# A minibinder for an anti-sigma factor antagonist

The starting design is a 68-residue minibinder whose three helices rest against an anti-sigma factor antagonist from Pseudonocardiaceae. All structures and binding outcomes described here are computed predictions, and none comes from an experiment.

Target, possibly one domain of the full protein: MTDGNEPPTTRISDSPGSSTVHVELVSNDEGRITLCGEIDHGVAPQLDDALDQLLAEGADRLVVDFQRLSFFDSACISALVRAHARVTERGGTVKLVNVDQYAHRVLQISGLLPLFDIEPET

Starting design: HKTMAEKKQDFREFLEEQSPEGREHLLRLMQDLAKNFKRDGIPQSLIDFAEILVKQMKEFIKEINAAQ

Predicted starting complex, target first:
Amino acid sequence: MTDGNEPPTTRISDSPGSSTVHVELVSNDEGRITLCGEIDHGVAPQLDDALDQLLAEGADRLVVDFQRLSFFDSACISALVRAHARVTERGGTVKLVNVDQYAHRVLQISGLLPLFDIEPET
Amino acid sequence: HKTMAEKKQDFREFLEEQSPEGREHLLRLMQDLAKNFKRDGIPQSLIDFAEILVKQMKEFIKEINAAQ
């Protein structure tokens, strides 16, 4: 049975290798987490792990990049909320970039829009 | 600054733009978020808001499905 989310272009319930979270330290104090593919309960813990790595490396400004995100669920959003709590507890900030209209609306209706500095997809 | 009525209309239009499967996904997503908020210690005012939105979403989806 085909998942109605995005069956033709993205493999449904694909192997973990095609859906993932990438992490890099962009500068001494800025880390970037890139959400790739479908971020569900099986993949969302990688966001927690990526943040652990960035915080251990001294980052206090987190950028989460949505450009390659094709699907997300509540687990992804919950991980973002956890990331916000952990970063702001340390006096840092969380910015979401390349957020498309759909993701923006989901954050808006969830009441979460005020938590983040959001840069929409151009 | 949008009024409450304008926000409800925007929300309804957003749901209408989705496929039937997309609406069900969004409903499940919002229901799960409300549960996660309770578990994660999110302030009660946000939990109450989320539960109101879930109820409103169910009503809109029912109306949209009836119009098909």

Binder helix 1 lies against target Tyr102, Arg105 and Ile109. Helix 2 runs from the target loop at Phe71 to Asp73 along the target helix bearing Ser74, Ile77, Ser78 and Arg82, and helix 3 meets target Gly111. Each trial changes the template, meaning the best design so far, and is judged against it.

## The periphery

Trial 1. Binder Gln18, in a loop, grazes target Tyr102. What does Q18K do?

Result: The variant is a poorer predicted binder and is set aside. Lys18 has no lasting target contact. Binder Asn36 gains a hydrogen bond to target Ser74, but binder His25 and Leu29 lose their packing on target Phe71 and Val106, respectively. The change may shift how the binder sits.

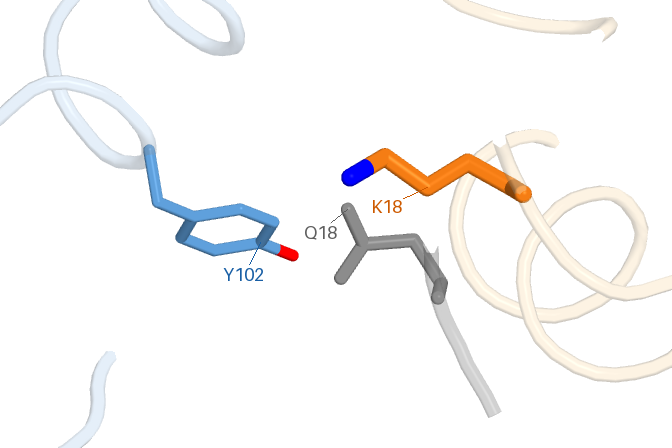
Q18K beside target Tyr102, with the old side chain gray, the new one orange and the target's residues blue. Each close-up shows one of several predicted models, with close polar atoms joined by dashes; only those that persist from model to model count as bonds in the text.

Trial 2. Binder Asp48, on helix 3, has no persistent contact with the target. How does D48E fare?

Result: The predicted effect is neutral, and the template stays. Glu48 also finds no partner, which probably explains why a longer side chain of the same charge matters little. Binder Arg39 is no longer near target Arg82, with no evident benefit.

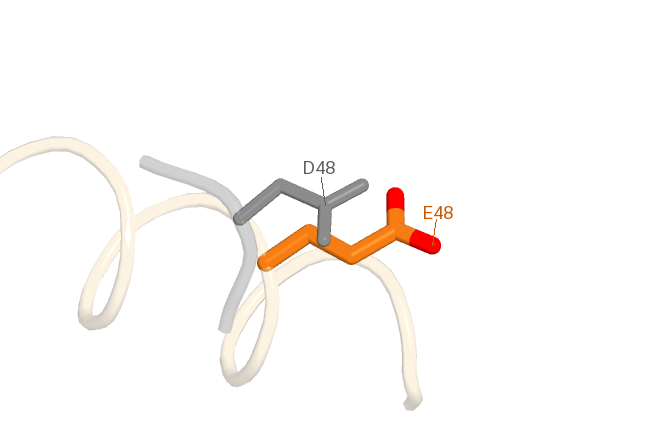
D48E, with no target residue near enough to be drawn.

## Helix 2 and the target loop

Trial 3. Binder His25, on helix 2, lies against target Phe71 and Asp73 and hydrogen-bonds to the backbone of target Phe72. What follows from H25F?

Result: This is a far better predicted binder, and it becomes the template. Phe25 keeps both packing partners without the hydrogen bond. Binder Phe14 now reaches target Val106, and binder Glu17 forms a salt bridge with target Arg105. A nonpolar ring seems to suit this loop better than a polar one.

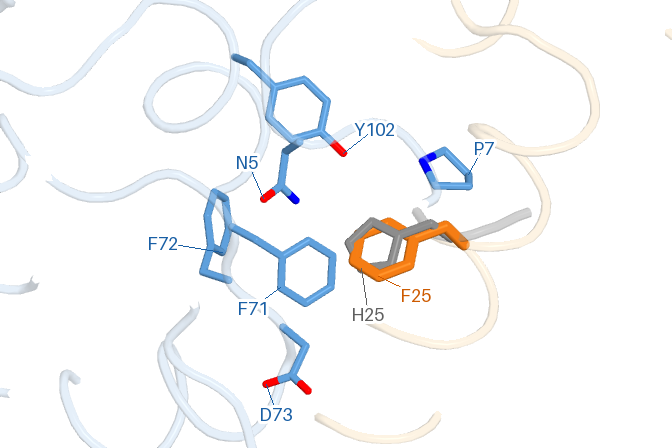
H25F among target residues including Phe71, Phe72, Asp73 and Tyr102.

Trial 4. Binder Phe25 rests on target Phe71 and Asp73, and binder Met30, also on helix 2, on target Ser110. What is the effect of F25M+M30L?

Result: The predicted effect is strongly negative. Met25 only brushes target Phe71 and Tyr102, and Leu30 hardly reaches target Ser110. A flexible chain may replace the flat ring poorly, though neither change is tested alone.

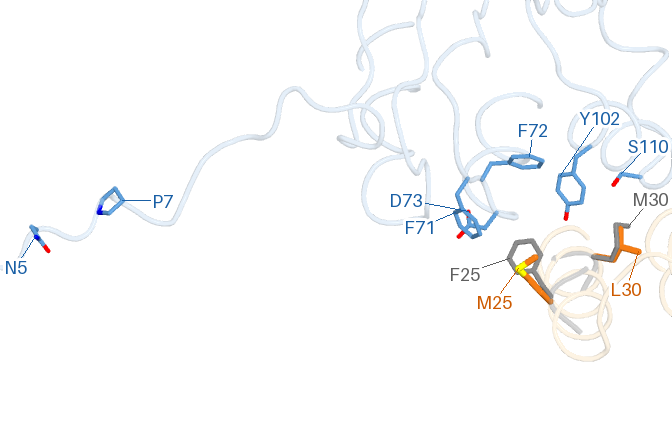
F25M+M30L with target residues including Phe71, Asp73, Tyr102 and Ser110.

Trial 5. Binder Leu33, on helix 2, sits against target Ser74 and Ile77, while binder Phe25 covers target Phe71 and Asp73. How does F25H+L33E compare?

Result: It is a much poorer predicted binder, with no reliable placement on the target. Restoring His25 undoes the earlier gain, but the starting design docks with that histidine. Glu33 therefore probably adds harm, since burying a charge against target Ile77 would be costly.

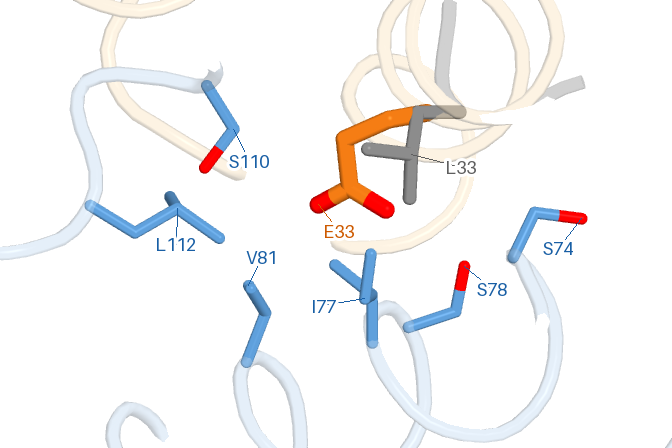
L33E with target residues including Ser74, Ile77 and Val81.

## The N-terminus and helix 1

Trial 6. Binder Lys2, in the opening loop, lightly touches target Gln108. Does K2L matter?

Result: Predicted binding is essentially unchanged, and the template keeps Lys2. Leu2 makes no sustained contact, suggesting that this position contributes little. The salt bridge from binder Glu17 to target Arg105 disappears without apparent cost.

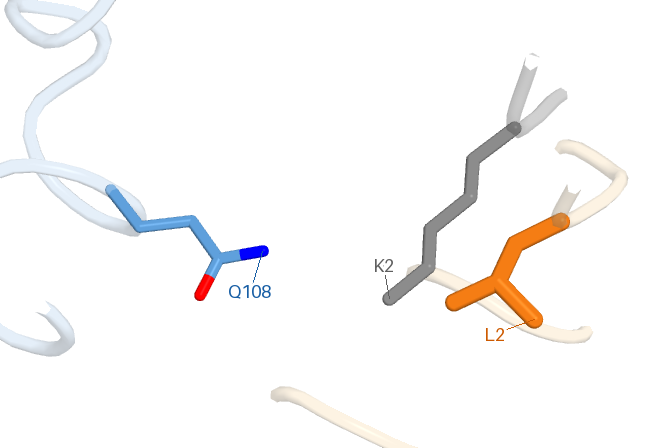
K2L near target Gln108.

Trial 7. Binder Phe14, on helix 1, nestles among target Tyr102, Arg105, Val106 and Ile109. What happens with F14Q?

Result: The predicted effect is large and negative. Gln14 contacts target Gln108 and Ile109, and binder Leu26 also reaches Ile109. However, binder Phe25 loses target Phe71 and Asp73, and binder Phe37 loses target Leu112. The ring probably anchors the wider interface in a way a polar amide cannot.

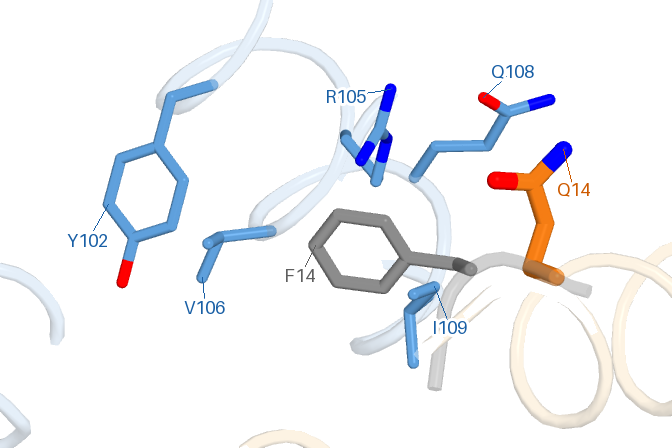
F14Q with target Tyr102, Arg105, Val106, Gln108 and Ile109.

## The middle of helix 2

Trial 8. Binder Leu29 touches target Asp73, Ser74, Ile77 and Val106, sharing Ser74 and Ile77 with binder Leu33. What does L29V+L33H do?

Result: The pair gives a far poorer predicted binder that cannot be placed with confidence. Valine is shorter and less suited to a helix, and histidine is more polar, so either could spoil the packing.

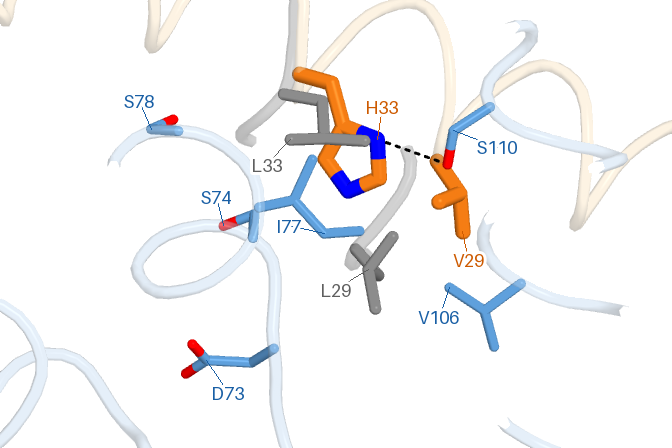
L29V+L33H with target residues including Asp73, Ser74, Ile77 and Val106.

Trial 9. Binder Phe25 meets target Phe71 and Asp73, one turn from binder Leu29 on target Asp73, Ser74, Ile77 and Val106. How does F25M+L29V fare?

Result: The predicted effect is strongly negative, and no dependable bound arrangement emerges. Trimming neighboring side chains may remove too much packing surface, but their separate shares are unknown.

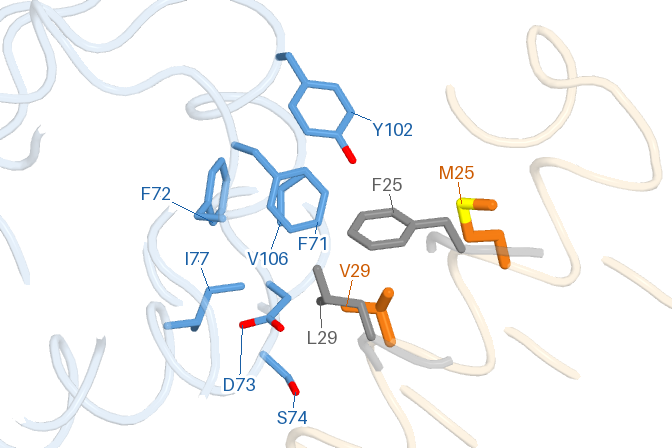
F25M+L29V with target residues including Phe71, Asp73, Ile77 and Val106.

## The polar rim

Trial 10. Binder Glu17, on helix 1, forms a salt bridge with target Arg105, and binder Gln18 skims target Tyr102. What comes of E17W+Q18Y?

Result: The variant is a much poorer predicted binder. Trp17 finds no stable partner, and Tyr18 still only skims target Tyr102. Binder Phe14 loses that tyrosine, and binder Phe25 loses target Asp73. The added bulk may disturb existing packing; the missing salt bridge seems an insufficient reason, given trial 6.

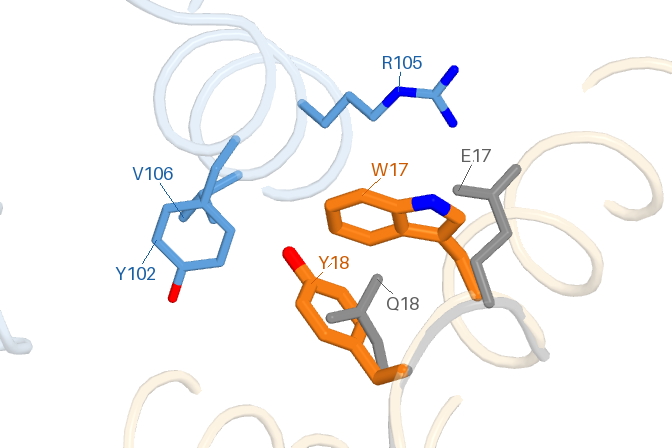
E17W+Q18Y beside target Tyr102, Arg105 and Val106.

Trial 11. Binder Asn36, on helix 2, lies against target Ser78 and hydrogen-bonds to it. What is the effect of N36T?

Result: A large negative effect is predicted. Thr36 scarcely reaches target Ser78, while binder Phe14 loses target Val106 and binder Glu17 loses its salt bridge. Threonine can form hydrogen bonds, but it probably lacks the reach of asparagine's amide.

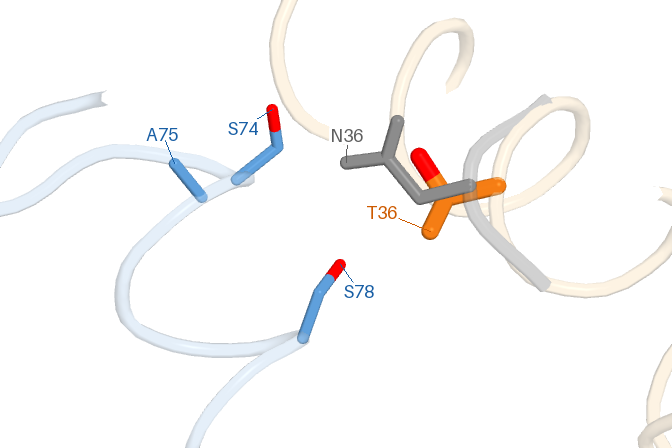
N36T with target Ser74, Ala75 and Ser78.

Trial 12. On helix 2, binder Glu21 grazes target Pro7, and binder Arg39 sits near the like charge of target Arg82. How does E21Q+R39Q compare?

Result: It is a far poorer predicted binder. Neither glutamine holds a target contact, binder Phe14 loses target Val106, and binder Phe49 loses target Ser110. Removing a likely repulsion might be expected to help, and the contacts do not readily explain so large a decline.

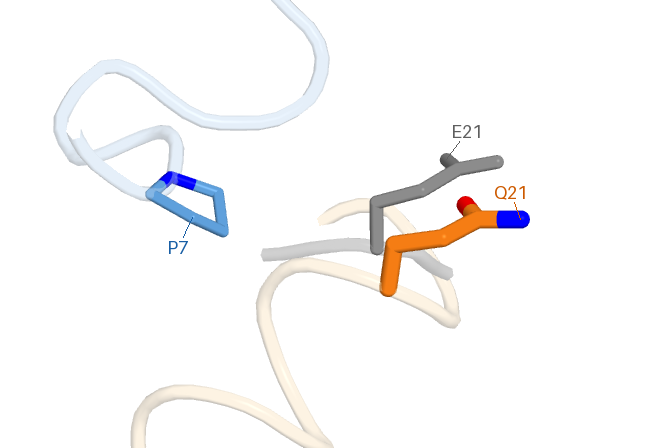
E21Q near target Pro7.

Trial 13. Binder Asp40, on helix 2, rests against target Arg82 in a salt bridge. What does D40Y do?

Result: The predicted effect is strongly negative. Tyr40 contacts target Ser78 and Arg82 and hydrogen-bonds to the latter. Binder Met30 and Leu53 gain target Ile109, but binder Phe14 loses target Val106 and Ile109, and binder Glu17 loses its salt bridge. A neutral ring apparently cannot replace the charge pair and may displace the binder.

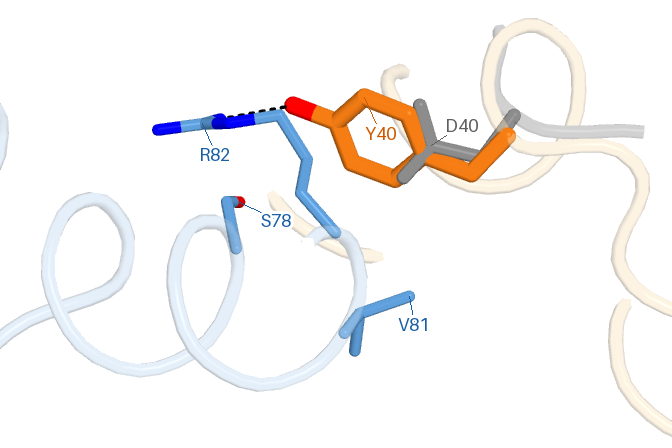
D40Y with target Ser78, Val81 and Arg82, the old binder overlaid on the new pose.

## Around target Ile77 and Ile109

Trial 14. The template still carries only H25F. On helix 2, binder Leu26 brushes target Tyr102 and Val106, and binder Leu33 meets target Ser74 and Ile77. What follows from L26I+L33F?

Result: This is a much poorer predicted binder, with no trustworthy docked position. Phe33 may be too bulky for a site that fits leucine, though the branching of Ile26 close to the backbone could also contribute.

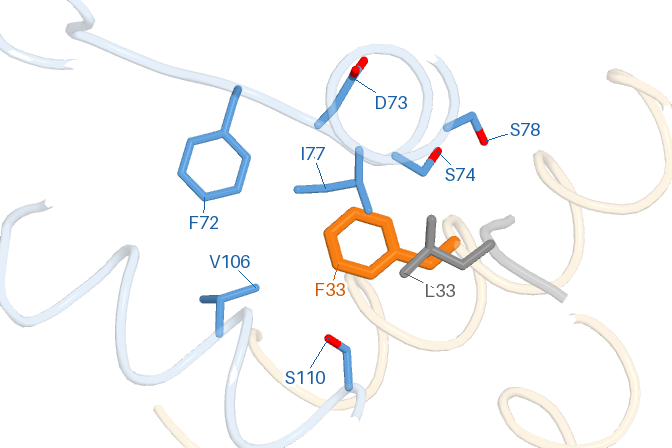
L33F with target residues including Ser74, Ile77 and Ser78.

Trial 15. Binder Phe11, on helix 1, leans on target Ile109. What happens with F11A?

Result: The predicted effect is large and positive, and Ala11 joins the template. Alanine still touches target Ile109, and binder Leu53 shifts from target Ser110 to Ile109. The ring may have crowded this spot, and alanine favors helices, but the contacts alone do not explain the size of the gain.

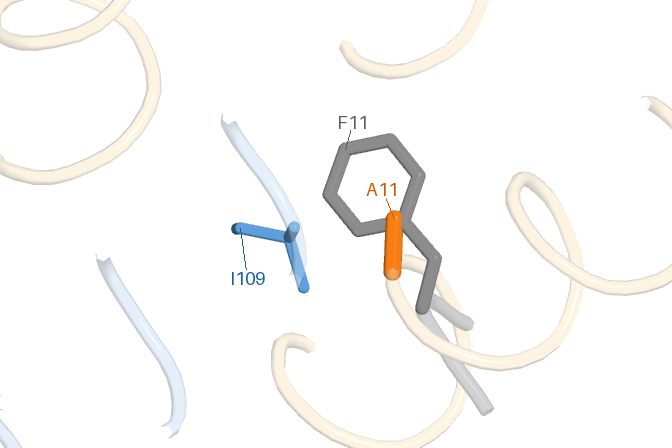
F11A against target Ile109.

Trial 16. Binder Leu29 contacts target Asp73, Ser74, Ile77 and Val106, and binder Ile42, in a loop, rests on target Val81. How does L29Y+I42A fare?

Result: The variant is a better predicted binder, and both changes are kept. Tyr29 retains leucine's partners and adds a hydrogen bond to target Ser110, while Ala42 has no lasting contact. Binder Met30 gains target Ile109 as binder Leu53 loses it, and binder Asn36 adds a hydrogen bond to target Ser74. Tyrosine's reach and hydroxyl plausibly help, but the two changes are not separated.

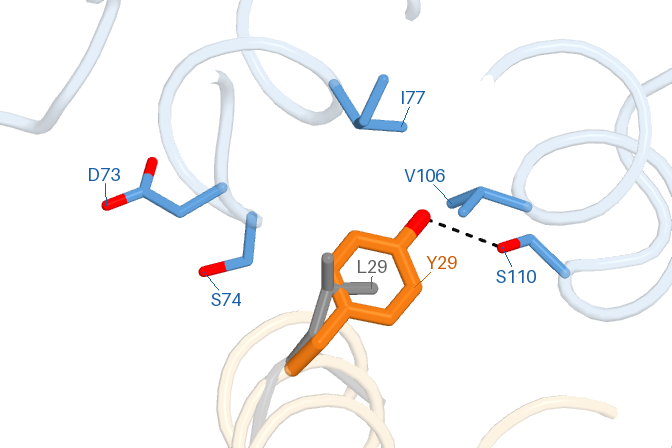
L29Y with target Asp73, Ser74, Ile77, Val106 and Ser110.

## The whole interface

The best design overall carries F11A+H25F+L29Y+I42A. It is a far better predicted binder than the start, and its interface is modelled with confidence.

Final design: HKTMAEKKQDAREFLEEQSPEGREFLLRYMQDLAKNFKRDGAPQSLIDFAEILVKQMKEFIKEINAAQ

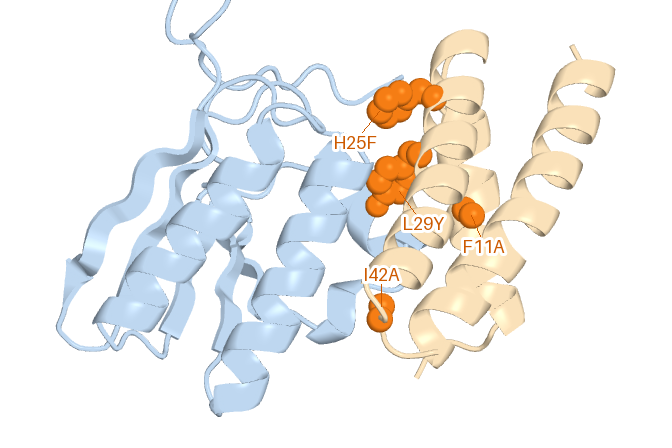
The final complex, with the target pale blue, the binder pale orange and side chains that differ from the start as orange spheres.

The predictions favor a largely nonpolar center on binder helices 1 and 2. Phe14 fits among target Tyr102, Arg105, Val106 and Ile109, Phe25 covers the target loop at Phe71 and Asp73, and Leu33 meets target Ile77. Binder position 29 suits leucine or, better when paired with Ala42, a tyrosine that reaches target Ser110. At binder position 11, small alanine is preferred to phenylalanine.

At the rim, the predictions favor matched polar partners: binder Asn36 for target Ser74 and Ser78, and binder Asp40 for target Arg82. In the binder, they argue against polar replacements for Phe14, Phe25 or Leu33, a shorter side chain at 36 and a bulky neutral one at 40. Met25, Val29, Phe33, aromatics at 17 and 18, and glutamines at 21 and 39 also look unfavorable, although that evidence comes only from paired changes.